# Minibinder design against a Burkholderiales mRNA interferase

The target is an mRNA interferase from Burkholderiales.

Target sequence: MSANVLRCEVYWVDLDPVRGSEIAKTRPCVVVSETEVNRVRRTVVIVPLTSTDSPAAWPLLIALPDFTPRTKARIEQIRVVDKTRLQKRIAVMDGKSMQSIETALGLVLHVGIP

Starting binder sequence: GPRLDTVSERDFATILRLFKEGQRQMEAQGPAVGRRAAEVIARRYSERFSARGLREIARRARPELSRAAARFVERAVERVIREM

This is the structural model for those sequences.
Amino acid sequence: MSANVLRCEVYWVDLDPVRGSEIAKTRPCVVVSETEVNRVRRTVVIVPLTSTDSPAAWPLLIALPDFTPRTKARIEQIRVVDKTRLQKRIAVMDGKSMQSIETALGLVLHVGIP
Amino acid sequence: GPRLDTVSERDFATILRLFKEGQRQMEAQGPAVGRRAAEVIARRYSERFSARGLREIARRARPELSRAAARFVERAVERVIREM
Repeated sequence: MSANVLRCEVYWVDLDPVRGSEIAKTRPCVVVSETEVNRVRRTVVIVPLTSTDSPAAWPLLIALPDFTPRTKARIEQIRVVDKTRLQKRIAVMDGKSMQSIETALGLVLHVGIP
Repeated sequence: GPRLDTVSERDFATILRLFKEGQRQMEAQGPAVGRRAAEVIARRYSERFSARGLREIARRARPELSRAAARFVERAVERVIREM
């Protein structure tokens, strides 16, 4: 079995097949699920990333300037994926970017934000 | 239930964190993004807080934000109050 998948790691992830407006193809995605949860399960939870000239639209499309200037996170496209969908590890995301993602997720999912 | 006239310290800390995230997005992407973030946050909390409550939130947040971000927050609050 490959090394464990850690929270904050960024991978190329094969998102296909999909239906409707679900984000498709192989894209960079950040692992948002807890490292110990990742260890004991066959799946992880990810948020897809995109490089786009479209302006940020908080809280659904948020800028991550501390990661790269053009990278945005597609918050509403959060999903579970089987570990076999994960391909090459690209990077480890910084704490500020992870905090921005966590805040947006909390608002969108009604967790920790009334 | 009825909208609140006052904001608890716990709720204020949460709302301020959101305004600061909006400020960060504005710093990265420009004033239009900041204005939109402030509007989203104000609209979310217009369901919980009265006009008095929303104005108190904006007043308390002002010293914690940049001048530009605080201005967007104040304008967003007044816009949602007019729509109430």

All structures here are computed, and each outcome comes from comparing the scores of predicted interfaces, with nothing measured.

## 1. Position 25: glutamine to valine

The first trial puts valine in place of Gln25, in the binder's first helix, and predicted affinity is far lower. Glutamine lies against the target's Trp58, Ile62 and Ala63 and hydrogen bonds to the Ala63 backbone. The valine variant cannot be placed reliably on the target, so its contacts are unknown. A short, nonpolar side chain cannot make that bond, which may explain the loss. The starting sequence remains the working design.

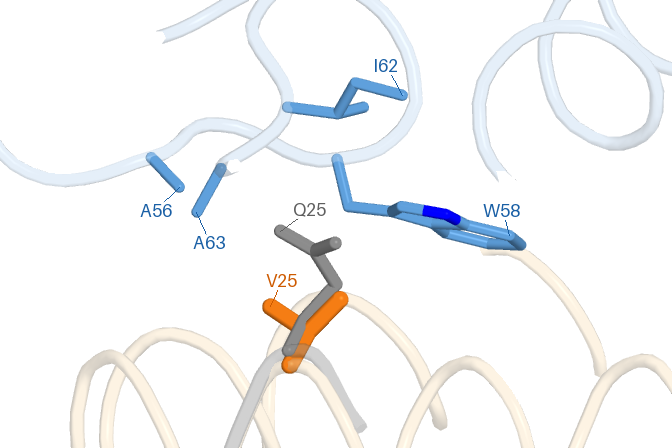
Valine in place of Gln25 near Trp58, Ile62 and Ala63, with the old side chain gray, the new one orange and target residues blue. Here and below, any dashes link polar atoms that lie close in one sampled model; only those that persist from model to model count as bonds in the text.

## 2. Position 11: aspartate to tryptophan

With tryptophan in place of Asp11, also in the first helix, the score is essentially unchanged. Aspartate only grazes Pro114, the last residue of the target chain, while tryptophan rests against it. Aromatic rings often pair well with proline, but this contact appears to add little. Asp11 stays.

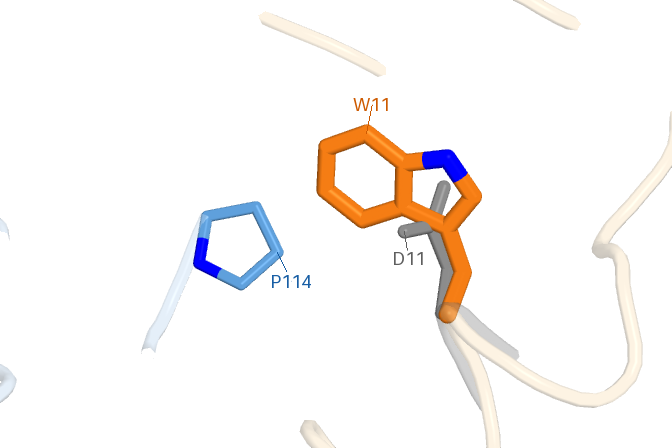
Tryptophan in place of Asp11, with the target's Pro114.

## 3. Position 44: arginine to isoleucine

Isoleucine in place of Arg44, in the binder's second helix, is inferior by the score. Arginine hydrogen bonds to the target's His110 and to the backbone of Leu107 and Ile113, and its side chain leans on Leu107. Isoleucine keeps only the nonpolar contact. Nearby, the binder's Asp11, Thr14 and Arg48 make new contacts with Pro114, while Tyr45 loses its bond there. With so much shifting, the cause is uncertain. Arg44 is retained.

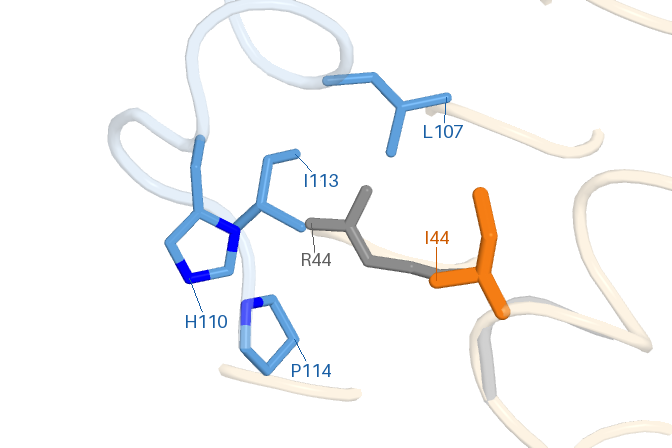
Isoleucine in place of Arg44, with the target's Leu107, His110, Ile113 and Pro114.

## 4. Position 29: glutamine to glutamate

Glutamate in place of Gln29, in the first helix, gives higher predicted affinity. Glutamine hydrogen bonds to the backbone of the target's Ala56 and sits against Ala56 and Ala63. Glutamate, almost identical in shape, preserves all of this and adds a salt bridge to Lys72 on a target strand. The charge pair is the likely source of the gain, which comes even though the binder's Glu21 slips off Thr103. Glu29 enters the working design.

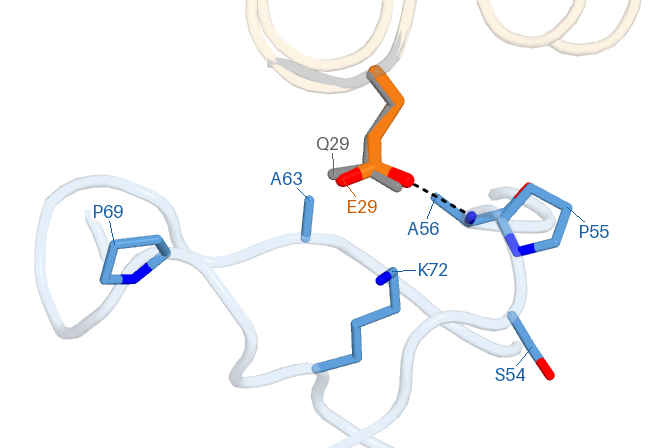
Glutamate in place of Gln29, with the target's Ala56, Ala63 and Lys72.

## 5. Position 29: glutamate to tyrosine

Tyrosine in place of Glu29 is far inferior to the new working design by the score. The ring contacts the target's Ala56, Ala63 and Lys72, and the binder's Glu21 returns to Thr103. However, the salt bridge to Lys72 becomes a neutral hydrogen bond, and the bond to the Ala56 backbone disappears. Extra bulk seems a poor substitute for a well-placed carboxylate, and Glu29 remains.

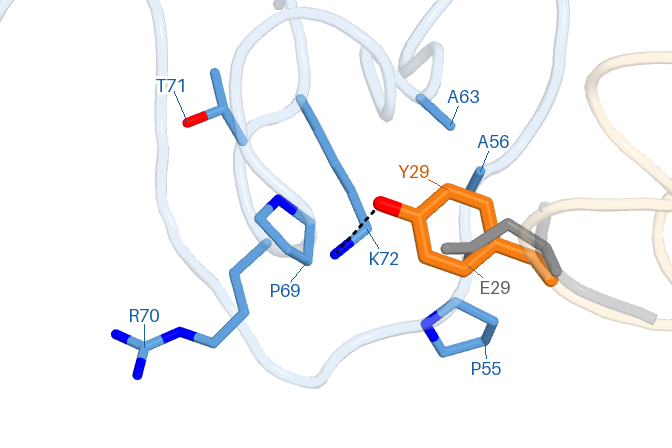
Tyrosine in place of Glu29, with the target's Ala56, Ala63 and Lys72.

## 6. Position 21: glutamate to threonine

Predicted affinity is much lower with threonine in place of Glu21. From the first helix, glutamate lies along the target's Trp58 and reaches Ser100 on a target helix, forming a hydrogen bond. Threonine still touches Trp58 but loses Ser100 entirely. Although it can also hydrogen bond, it is probably too short to span the gap. The working design keeps Glu21.

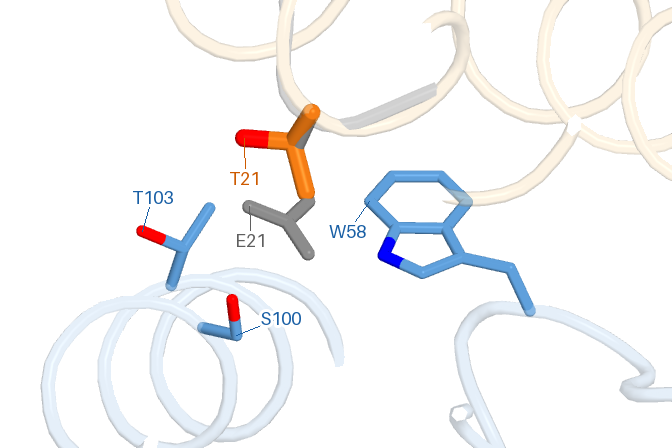
Threonine in place of Glu21, with the target's Trp58, Ser100 and Thr103.

## 7. Position 37: alanine to glycine

Glycine in place of Ala37, in the second helix, makes the design far inferior by the score. The alanine methyl group presses against the target's Trp58, a contact that glycine all but loses. Removing it probably leaves a gap beside the ring, and glycine's flexibility may also weaken the helix. Glu21 regains Thr103 without making up the difference. Ala37 stays.

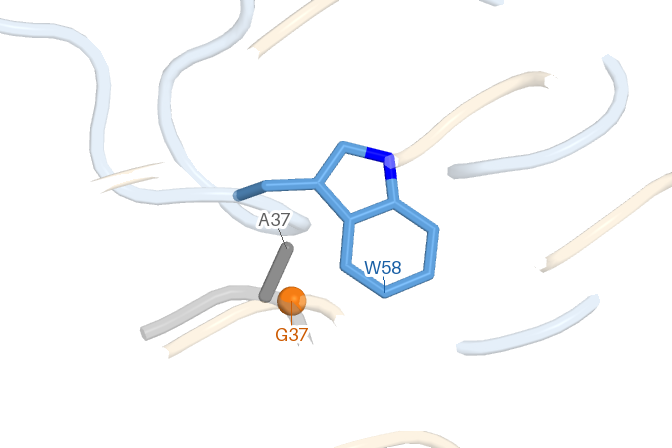
Glycine in place of Ala37, with the target's Trp58.

## 8. Position 45: tyrosine to glutamine

Glutamine in place of Tyr45, in the second helix, leaves predicted affinity about level. Tyrosine hydrogen bonds to the backbone of the target's Pro114, which glutamine merely brushes. The binder's Arg44 also loses its bond to Ile113, while Glu21 picks up Thr103. These bonds to the end of the target chain therefore look dispensable. The mutation is not adopted.

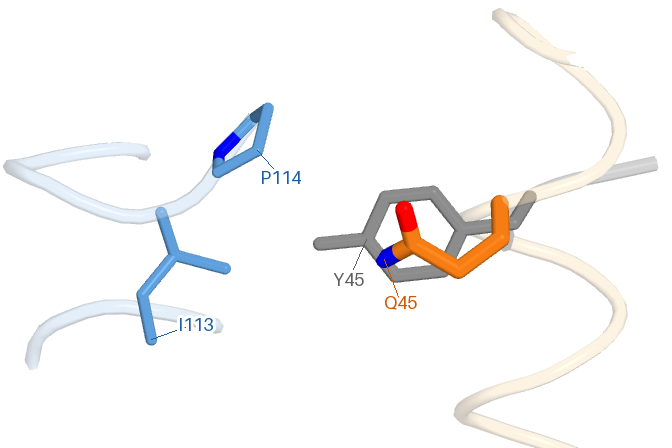
Glutamine in place of Tyr45, with the target's Ile113 and Pro114.

## 9. Position 29: glutamate to lysine

Lysine in place of Glu29 leads to far lower predicted affinity. It keeps contact with the target's Ala63 and forms a salt bridge with Asp53, but gives up Ala56 and Lys72. The binder's Leu18 and Glu21 also come away from Trp58, though Glu21 gains Thr103. Reversing the charge near Lys72 plausibly unsettles the first helix, at a cost the new salt bridge cannot cover. Glu29 is kept.

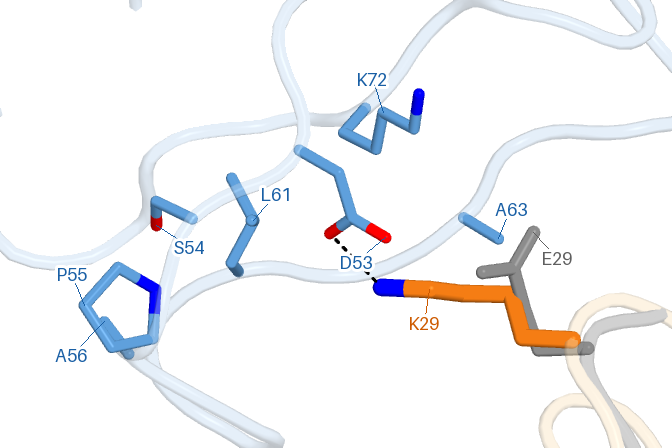
Lysine in place of Glu29, with the target's Asp53, Ala56, Ala63 and Lys72.

## 10. Position 21: glutamate to arginine

By the score, arginine in place of Glu21 is far inferior. It settles against the target's Gln99 and Thr103, abandoning both Trp58 and the hydrogen bond to Ser100, and the binder's Thr14 loses Ile113. Arginine has the length that threonine lacks, but its tip donates hydrogen bonds where glutamate's accepts them. Both substitutions lose Ser100, suggesting that this site needs an acceptor with the right reach. Glu21 remains.

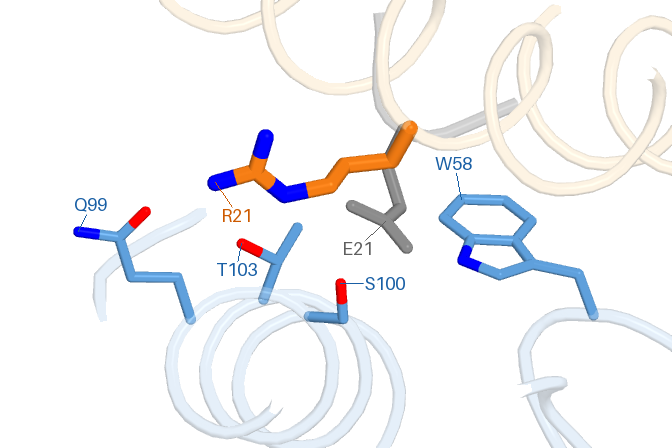
Arginine in place of Glu21, with the target's Trp58, Gln99, Ser100 and Thr103.

## 11. Position 48: arginine to proline

Proline in place of Arg48, in the second helix, lowers predicted affinity. Arginine rests on the target's Pro114, whereas proline has no lasting contact with the target. Around it, the binder's Arg44 trades its backbone bond to Leu107 for one to Pro114, and Tyr45 replaces Thr14 against Ile113. Proline lacks the backbone NH that a helix relies on, so local distortion may be responsible. Arg48 stays.

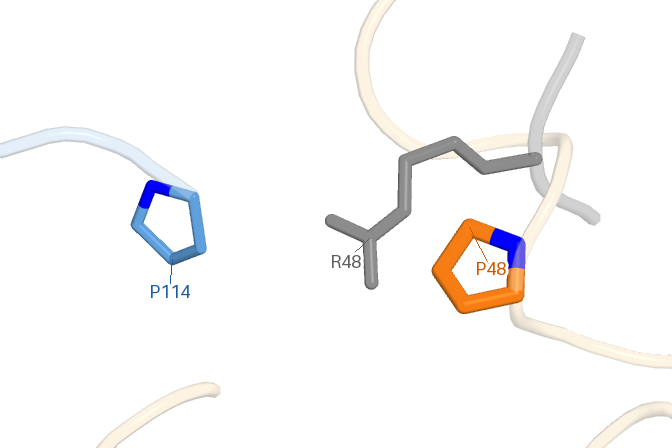
Proline in place of Arg48, with the target's Pro114.

## 12. Position 44: arginine to glutamate

The score hardly moves with glutamate in place of Arg44. Like isoleucine, it stays against the target's Leu107 and loses arginine's hydrogen bonds. The binder's Asp11 and Ile15 close on Pro114 and Glu21 on Thr103, while Leu18 leaves Ile113 and Tyr45 loses its bond to Pro114.

Lost hydrogen bonds alone thus cannot account for the isoleucine result. The position may prefer a flexible polar side chain, though the contacts do not settle this. Arg44 is retained.

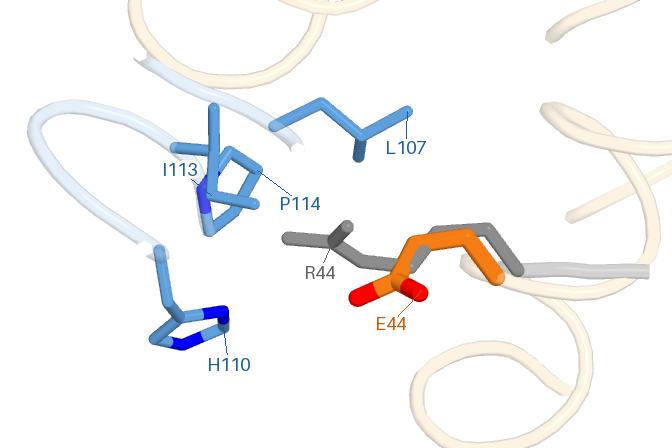
Glutamate in place of Arg44, with the target's Leu107, His110, Ile113 and Pro114.

## 13. Position 11: aspartate to asparagine

Asparagine in place of Asp11 makes no appreciable difference to predicted affinity. Both side chains only skim the target's Pro114, and elsewhere Glu21 picks up Thr103. Together with the tryptophan trial, this suggests that neither charge nor size matters much here. The working design is unchanged.

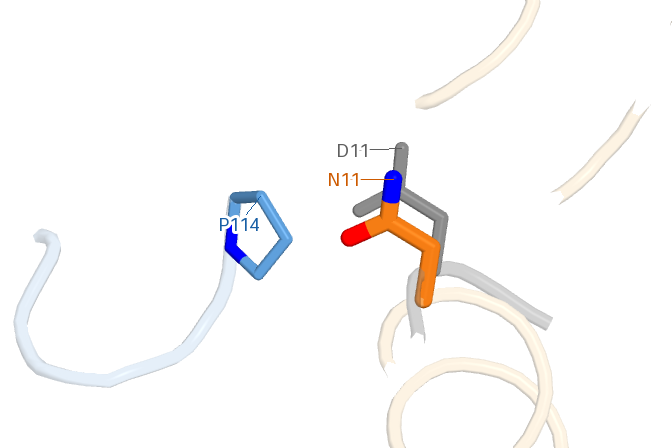
Asparagine in place of Asp11, with the target's Pro114.

## 14. Position 48: arginine to serine

Serine in place of Arg48 is on a par with the working design by the score. Contact with the target's Pro114 is lost at this position, and the binder's Arg44 exchanges its bonds to Leu107, His110 and Ile113 for one to the Pro114 backbone. Asp11 gains Pro114, and Glu21 gains Thr103. Since serine gives up the same contact as proline without penalty, proline's cost more likely arises from its backbone. Arg48 remains.

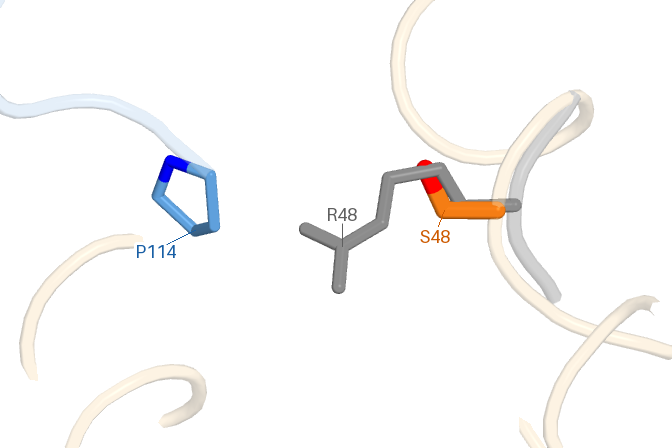
Serine in place of Arg48, with the target's Pro114.

## 15. Position 29: glutamate to serine

With serine in place of Glu29, predicted affinity is lower. Serine makes only faint contact with the target's Ala56 and Ala63, and forms neither the backbone hydrogen bond nor the Lys72 salt bridge. Glu21 again picks up Thr103. The loss is milder than with tyrosine or lysine, perhaps because a small neutral residue introduces no awkward bulk or charge. Glu29 stays.

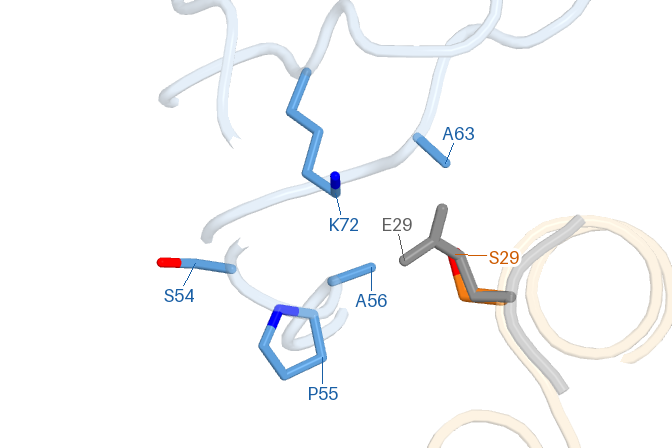
Serine in place of Glu29, with the target's Ala56, Ala63 and Lys72.

## 16. Position 45: tyrosine to leucine

Leucine in place of Tyr45 is superior by the score. Tyrosine's bond to the target's Pro114 backbone is gone, and leucine makes no consistent target contact. Instead, the binder's Asp11 and Ile15 settle against Pro114, and Glu21 against Thr103. Those same gains accompany glutamate at position 44 without benefit, so the contacts do not fully explain the result. Leucine may help indirectly, by favoring the helix or packing within the binder. Leu45 joins the working design.

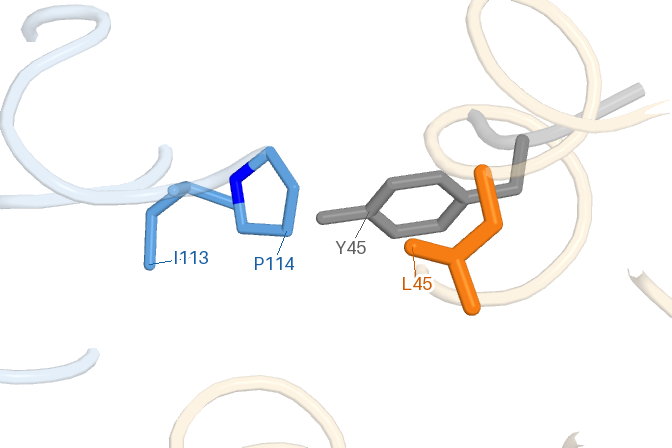
Leucine in place of Tyr45, with the target's Ile113 and Pro114.

## What the target wants from a binder

The best design overall carries glutamate in place of Gln29 and leucine in place of Tyr45. It is far superior to the starting design by the score, and its interface is predicted with confidence.

Final binder sequence: GPRLDTVSERDFATILRLFKEGQRQMEAEGPAVGRRAAEVIARRLSERFSARGLREIARRARPELSRAAARFVERAVERVIREM

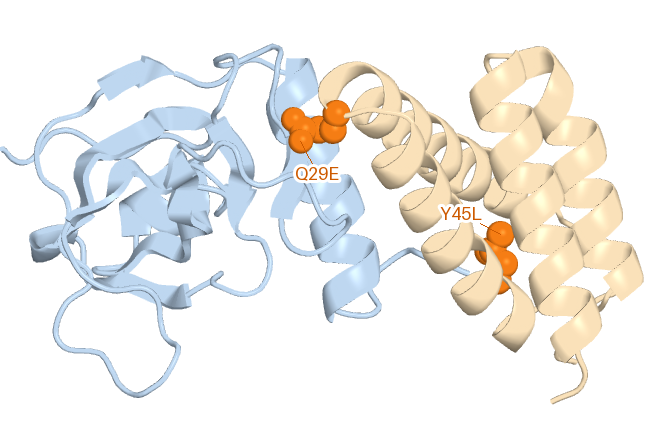
The final complex, with the target pale blue, the binder pale orange and the mutated side chains at positions 29 and 45 as orange spheres.

The predictions favor a close fit around the target's Trp58, supplied by the binder's Leu18, Glu21, Gln25, Ala37, Val40 and Ile41. Even the small methyl group of Ala37 appears important, so glycine is best avoided there.

They also favor polar side chains of matched length along the first helix: glutamate at 21 for the target's Ser100, glutamine at 25 for the Ala63 backbone, and glutamate at 29 for the Ala56 backbone and Lys72. Shorter residues at these positions, positive charge at 21 or 29, and tyrosine at 29 all lower predicted affinity. The binder's Arg24 pairs with the target's Asp66 in the final model but also lies near the like-charged Lys96, and its value is untested.

The region facing the target's Leu107 through Pro114 is more tolerant, and its hydrogen bonds appear largely optional. Here the predictions accept varied residues at binder position 11, arginine or glutamate over isoleucine at 44, and arginine or serine over proline at 48. At 45 they favor leucine, even without a steady contact with the target.